Researcher: The Velvet domain of VELC, a sexual development regulator from Pyricularia oryzae, presents hydrophobic strands bordered by charged side chains. How can a nanobody cover the greasy surface while accommodating those charges?

The target is: FSTSEYHLHVRQQPVAARSCGFGERDRRVIDPPPIVQMTIDDPSATPDQMQQRLRHPFSVVHCSIYNETGEEDNSAMPEDYRQQRRLMGTLVASPFVGKDENGEDGCFFCFPDLSCRTPGSFRLKFSLVVINPADMRQGLRTPIAATAMSDVLVVYNAKDFPGMQASTPLTRKLKEQGCLISIK

The starting nanobody is: EVQLVESGGGLVQAGGSLRLFCAASGFTVSSYPMSWLRQAPGKRREWVALIMPNGGAFYADSVKDRFTISRDNAKNTVSLQMNSLKPEDTAIYFCARNVFDEETEELVADPYWGQGTQVTVSS

Predicted starting complex, target first:
């Protein structure tokens, strides 16, 4: 199960969010929305073979939240909160294959609706899973193929939140190609 | 809270068809990989089918070309169409959300939150 050929890169770093507490879904998403790119190091692949691999329908990226140093999972809330998770939203992204803001082809995983319940400084960890259709004997246990860790994300109380930023060129470029990500 | 409720099981003759349904609440089925599993009496639990958030589907060799997993996002349900049923398909069928286990660093069909639905195929 060699996975050293896959790599993840955080192409759009999460920077800030306003904490959402224990309310329902809200508009207090992490800004900018994180965007992660998968690359494959396969020097033997032809360009056509590489295109097929990048469009692999059986890859996903999972997002989890870590402490500021990136050493400890911070997904759990205090026990009084009945197994509620600190990071909310769609934690698993599907690939979108398209061009980046420089016109370069890429395989991107976008997280447009993540939010965080509590203030603090955190990092997001992204874990790539690639399901191999030829080996169905793995059942439902599929190891990580690659990981990436974001820069520090600061989650503010409402009064300290510096405000949302305009959408980046990368976000705009992916949206115009049909990626399910919002423009601000 | 997350809940999964399986239905649609029953008794069917060999060669027949049956459609199972999994109703989900507390999360959106299209946001996670979703699986069907089964467990026959005296046997270990085995994976049957998986549907990815982007719609890609996987099947165990024993059911490939006979079973179809699908998803209805409007009803927040996952279903399993089972055709050409055989007596060896007899089992309790379970729906599961696949989640990332941060401790083992694996994607797993865990936990099971439904009681399952019995499928019995007579010869």
């Amino acid at each position: 199960f060699s996975t050293s050929e896959y790599h993840l890169h955080v192409r759009q770093q999460p920077v800030a969010a306003r904490s959402c507490g224990f309310g329902e879904r809200d508009r207090r998403v992490i800004d900018p929305p994180p965007i992660v790119q998968m690359t494959i190091d396969d020097p033997s692949a032809t360009p056509d073979q590489m295109q097929q691999r990048l469009r692999h329908p059986f890859s996903v990226v999972h997002c989890s939240i870590y402490n500021e140093t990136g050493e400890e999972d911070n997904s759990a809330m205090p026990e009084d909160y009945r197994q509620q998770r600190r990071l909310m939203g769609t934690l698993v992204a599907s690939p979108f294959v398209g061009k980046d803001e420089n016109g370069e082809d890429g395989c991107f995983f976008c997280f447009p609706d993540l939010s965080c319940r509590t203030p603090g400084s955190f990092r997001l960890k992204f874990s790539l899973v690639v399901i191999n259709p030829a080996d169905m004997r793995q059942g439902l246990r599929t190891p990580i193929a690659a990981t990436a860790m974001s820069d520090v994300l600061v989650v503010y109380n409402a009064k300290d939140f510096p405000g949302m930023q305009a959408s980046t060129p990368l976000t705009r470029k992916l949206k115009e190609q049909g990626c399910l990500i919002s423009i601000k | 809270e997350v809940q999964l409720v399986e239905s649609g099981g029953g008794l069917v003759q060999a060669g027949g068809s049956l459609r199972l349904f999994c109703a989900a609440s507390g999360f959106t089925v299209s946001s996670y990989p979703m699986s069907w599993l089964r467990q026959a009496p005296g046997k270990r639990r085995e994976w049957v089918a998986l549907i990815m958030p982007n719609g890609g589907a996987f099947y165990a060799d024993s059911v490939k070309d006979r079973f179809t997993i699908s998803r209805d996002n409007a009803k927040n349900t996952v279903s399993l169409q089972m055709n050409s049923l055989k007596p060896e398909d007899t089992a309790i069928y379970f729906c599961a959300r696949n989640v990332f286990d941060e401790e083992t660093e694996e994607l797993v069909a865990d936990p099971y939150w439904g009681q399952g639905t019995q499928v019995t195929v007579s010869s």

Modeller: All structures and binding outcomes here are computed, not measured. Numbering is sequential along each chain, with no antibody scheme. Initially, CDR2 lies against target Phe58 and Ile131, while CDR3 forms backbone hydrogen bonds with target Thr142 and Ile144.

Researcher: The first step combines Ser31Arg in CDR1 with Ala109Val in CDR3. What happens?

Modeller: The pair is predicted to be tolerated, without improving the baseline, our best design so far. Ser31 only grazes the target, whereas arginine hydrogen-bonds to its Thr90 and forms a salt bridge with its Asp113. Repulsion from nearby target Arg27 may offset that. Binder residue 109 trades a faint touch on target Leu140 for contact with Gly139.

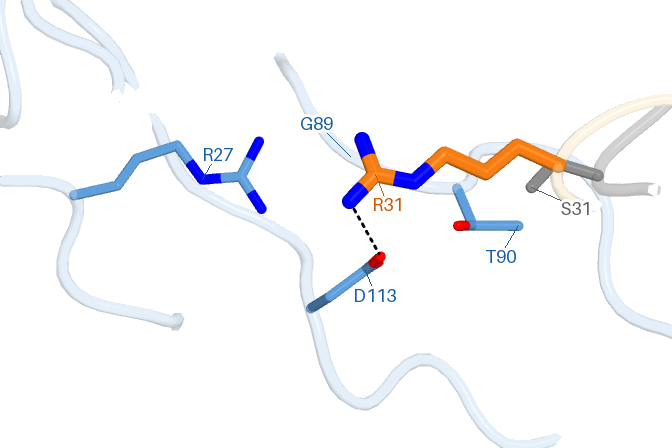
Ser31Arg, with the old side chain gray, the new one orange, and target Arg27, Thr90 and Asp113 blue. The close-ups each come from a single predicted structure, whose polar contacts are dashed; a bond that most other predictions lack is treated as absent in the text.

Researcher: And Ser31Arg with Met52Ile in CDR2?

Modeller: This is predicted to be strongly advantageous, and both enter the baseline. The nanobody shifts: residue 52 leaves target Phe58 and Ile131 for Val60 and Ser94, Arg31 meets target Gly89, and binder Pro33 and Pro53 settle onto target Val92. Branched isoleucine may favor this seating, but neither substitution is isolated.

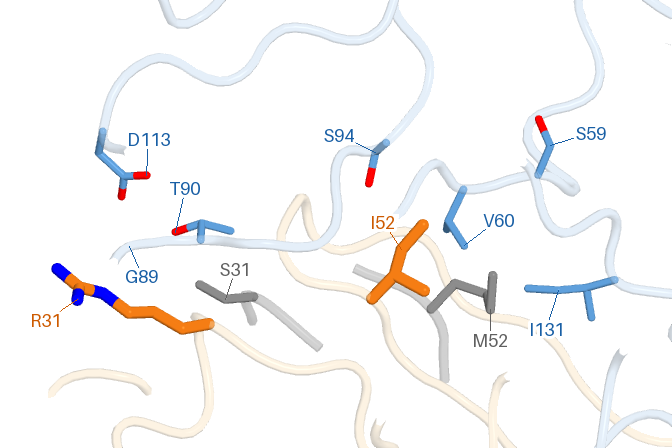
Met52Ile and Ser31Arg near target Val60, Gly89 and Ser94.

Researcher: What about Glu102Ser in CDR3?

Modeller: It is predicted to be probably damaging, so glutamate stays. Glu102 hydrogen-bonds to target Ser64 but sits near the negative Asp73. Serine removes that repulsion and bonds to Asp73, which looks helpful. Contacts lost elsewhere, including binder Phe58 with target Ile131, may outweigh it.

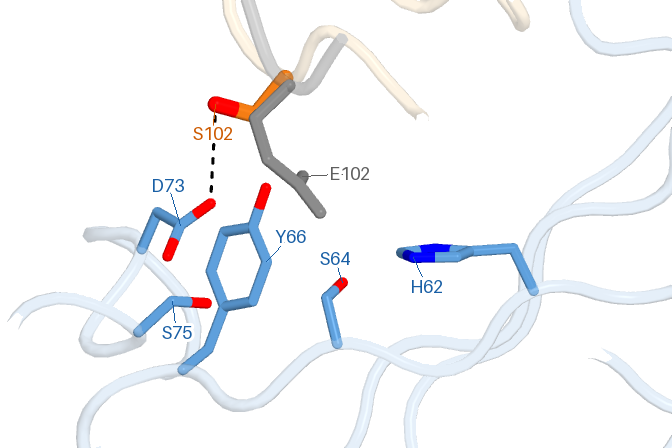
Glu102Ser beside target Ser64 and Asp73.

Researcher: How does Phe100Val fare in the same loop?

Modeller: It is predicted to be tolerated, leaving the baseline unchanged. The ring spans target His62, Ser127 and Ile144, while valine reaches only His62. New contacts between the binder's N-terminus and target Gln83 may compensate.

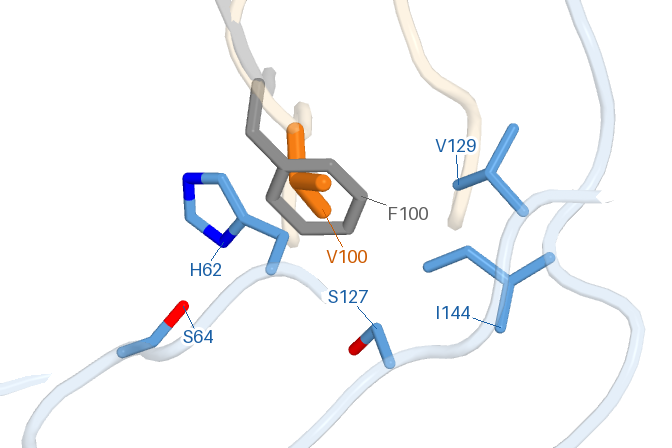
Phe100Val with target His62, Ser127 and Ile144.

Researcher: Suppose Phe58Tyr in CDR2 accompanies Phe100Ser.

Modeller: That step is predicted to be severely damaging and is dropped. In the baseline, binder Phe58 rests against target Phe58 and Ile131, and Phe100 covers its own patch. Adding polarity at both may weaken hydrophobic packing, but no reliable pose emerges to show this or apportion blame.

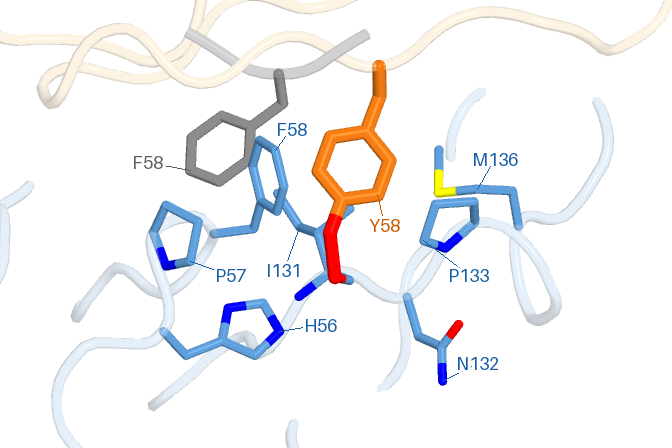
Phe58Tyr near target Phe58, Ile131 and Pro133.

Researcher: What do Glu102Leu and Glu103Ala do in CDR3?

Modeller: Together they are predicted to be tolerated, and neither is kept. Leucine gives up the hydrogen bond to target Ser64 but also escapes repulsion from Asp73, perhaps an even trade. Binder residue 103 has no steady contact in either form.

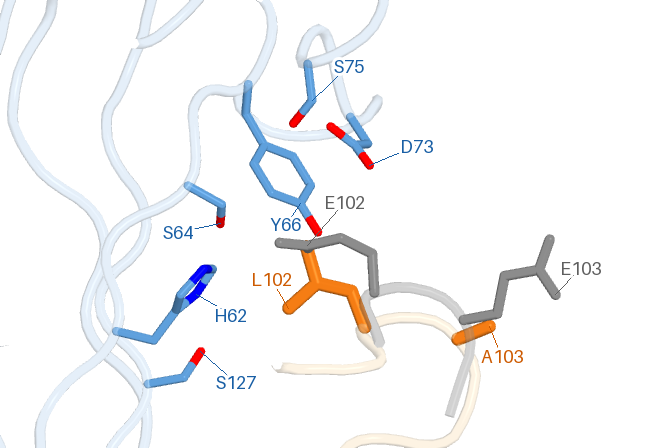
Glu102Leu and Glu103Ala with target His62, Ser64 and Asp73.

Researcher: And Ala109Val alone?

Modeller: Here it is predicted to be damaging, so alanine remains. Both residues touch target Leu140, but valine loses alanine's backbone hydrogen bond to it. That loss need not be the cause, since framework contacts also rearrange.

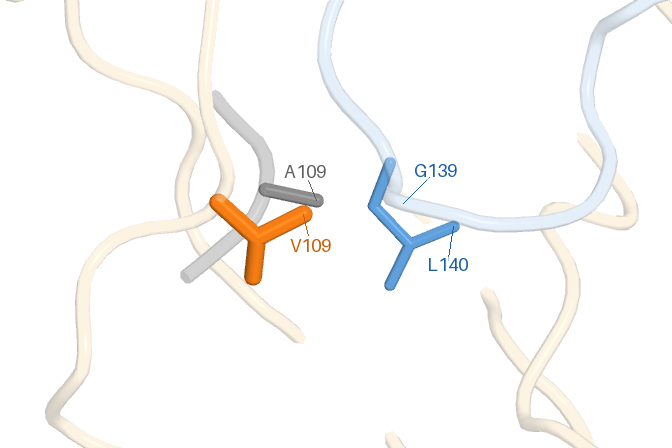
Ala109Val beside target Gly139 and Leu140.

Researcher: What follows from Gly56Ser in CDR2?

Modeller: Serine is predicted to be advantageous and joins the baseline. Neither residue steadily touches the target, so the effect seems indirect. Serine restricts the backbone more than glycine and may steady the loop, where binder Asn54 regains a backbone hydrogen bond to target Ser94.

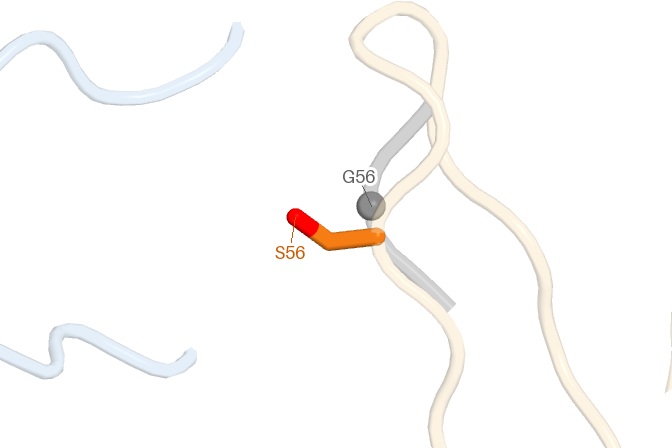
Gly56Ser, with no target residue close enough to draw.

Researcher: How about Pro53Leu, also in CDR2?

Modeller: This substitution is predicted to be tolerated, and the baseline stands. Leucine keeps proline's contact with target Val92 and adds a backbone hydrogen bond to Ser94, without evident net benefit.

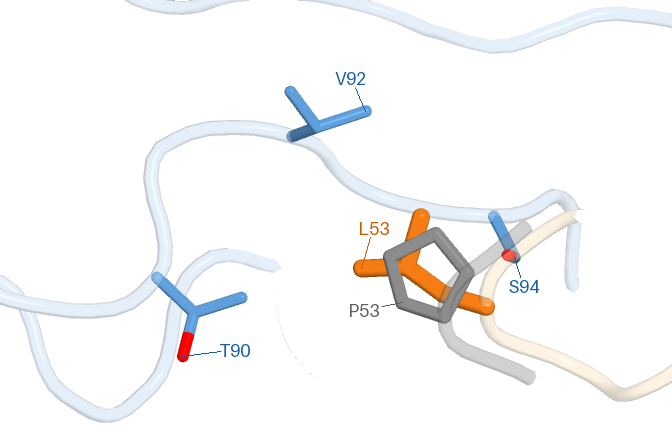
Pro53Leu near target Thr90, Val92 and Ser94.

Researcher: And Pro53Leu together with Phe58Leu?

Modeller: The combination is predicted to be advantageous, and both are carried forward. Since Pro53Leu alone changes little, Phe58Leu appears to make the difference, at least alongside Leu53. Leu58 retains target Phe58 and Ile131 and adds Asn132 and Pro133, while binder Ser56 now touches target Phe58. A flexible aliphatic side chain may let the loop fit more snugly.

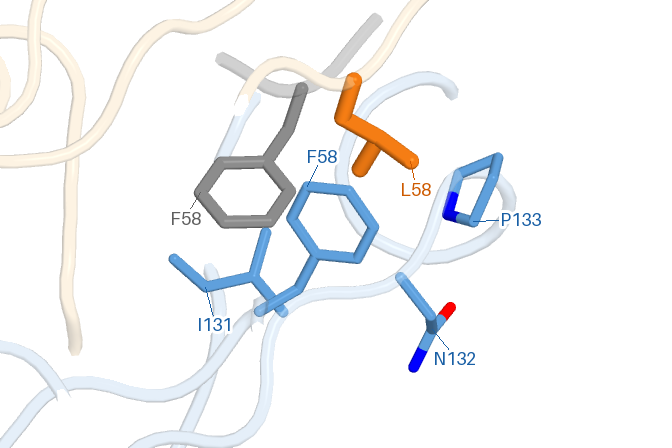
Phe58Leu against target Phe58, Ile131, Asn132 and Pro133.

Researcher: What does Val108Thr do in CDR3?

Modeller: It is predicted to be slightly damaging, so valine stays. Valine leans on target Arg141, whereas the similarly sized threonine hydrogen-bonds to the backbone of Leu140. That bond may not repay the lost packing and the cost of stripping water from a hydroxyl.

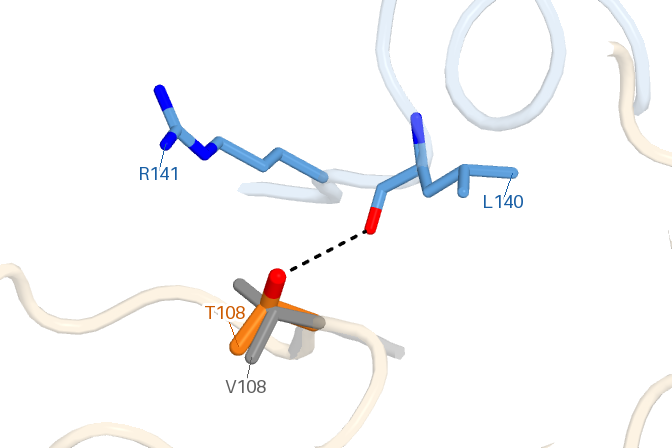
Val108Thr beside target Leu140 and Arg141.

Researcher: How does Ala109Val fare on this baseline?

Modeller: Now it is predicted to be slightly advantageous, and it is kept. Valine again touches target Leu140 and loses the backbone hydrogen bond, so local contacts do not explain the reversal. The intervening CDR2 substitutions may alter how it is accommodated.

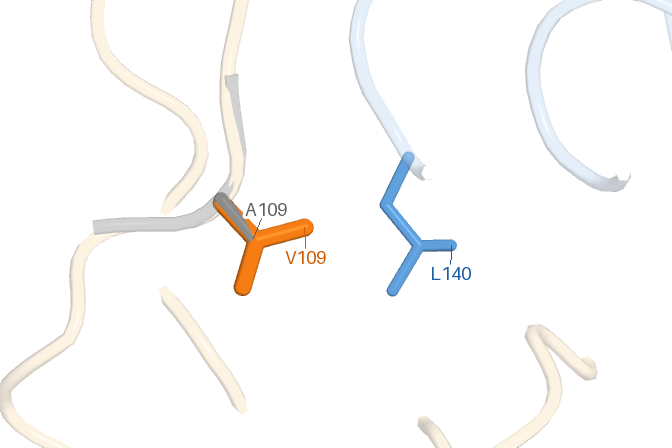
Ala109Val next to target Leu140.

Researcher: What about Arg31Thr with Leu58Phe?

Modeller: This pair is predicted to be heavily damaging and is discarded. Threonine still touches target Thr90 but lacks arginine's hydrogen bond to it and salt bridge to Asp113. Phenylalanine meets the same residues as leucine, though binder Trp47 loses target Pro133 and Met136. Either substitution could contribute.

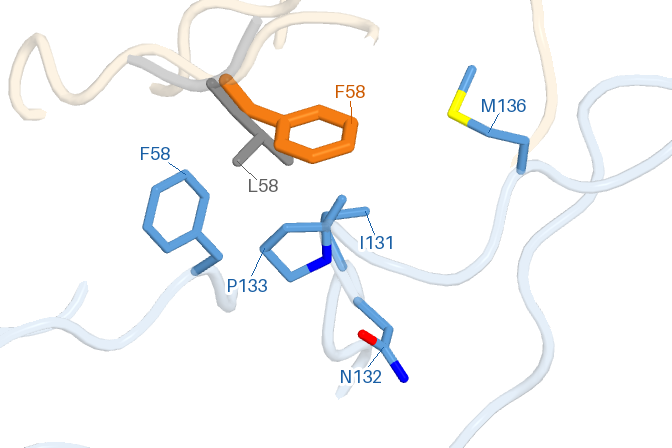
Leu58Phe with target Phe58, Ile131, Pro133 and Met136.

Researcher: And Leu53Lys with Thr104Ile in CDR3?

Modeller: The step is predicted to be strongly damaging, so the baseline holds. Lys53 makes a backbone hydrogen bond to target Ser94 but abandons Val92, and binder Arg31 loses its bonds to target Thr90 and Asp113. Residue 104 only skims target Arg141 either way. A charge beside hydrophobic Val92 is a plausible cause, though not an isolated one.

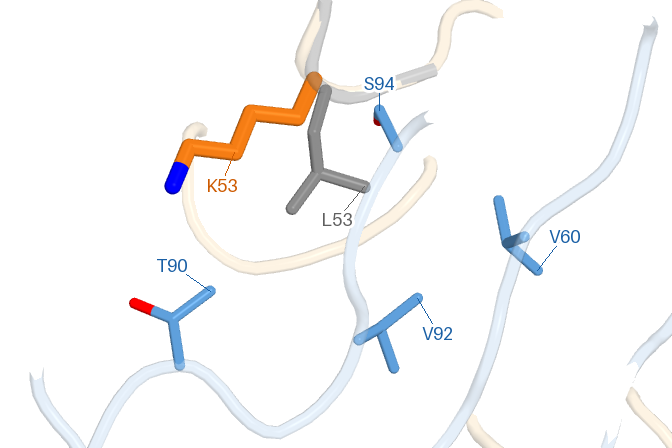
Leu53Lys near target Val60, Val92 and Ser94.

Researcher: What happens with Leu53Val?

Modeller: Valine is predicted to be damaging, and leucine stays. It touches target Thr90 instead of Val92 and gains a backbone hydrogen bond to Ser94, while binder Arg31 loses its hydrogen bond to Thr90. Proline and leucine both meet Val92, so shape seems to matter beyond hydrophobicity.

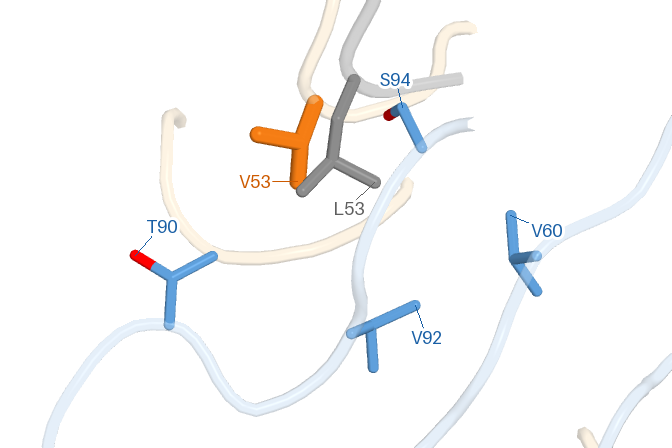
Leu53Val with target Thr90, Val92 and Ser94.

Researcher: Which design is best overall?

Modeller: The one carrying Ser31Arg, Met52Ile, Pro53Leu, Gly56Ser, Phe58Leu and Ala109Val. It is predicted to be far better than the start, with a confidently modelled interface.

Its sequence is: EVQLVESGGGLVQAGGSLRLFCAASGFTVSRYPMSWLRQAPGKRREWVALIILNGSALYADSVKDRFTISRDNAKNTVSLQMNSLKPEDTAIYFCARNVFDEETEELVVDPYWGQGTQVTVSS

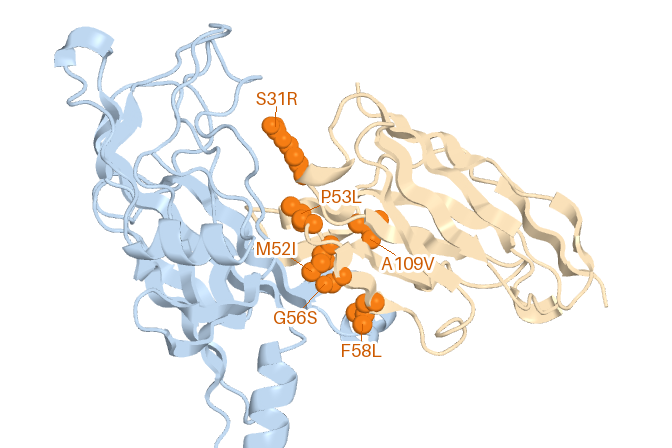
The final complex, with the target pale blue, the binder pale orange and substituted side chains as orange spheres.

Researcher: So what does this target want from a binder?

Modeller: The predictions favor aliphatic side chains in CDR2: Ile52 on target Val60, Leu53 on target Val92, and Leu58 against target Phe58, Ile131 and Pro133, supported by Ser56. They also favor designs with a long, positive Arg31 reaching target Thr90 and Asp113.

In CDR3, Glu105 and Leu107 bond to the target's backbone, and Glu105 and Glu106 pair with target Lys125 and Arg141. Framework Leu37 and Trp47 cover target Leu140. These positions are never varied, so their preferences remain unknown. Binder position 100 accepts phenylalanine or valine, 108 mildly prefers valine to threonine, and valine at 109 depends on context.

The predictions argue against valine at 53 and probably serine at 102, and strongly against three pairings: Tyr58 with Ser100, Thr31 with Phe58, and Lys53 with Ile104. Overall, they favor preserving well-fitted hydrophobic packing over trading it for another hydrogen bond.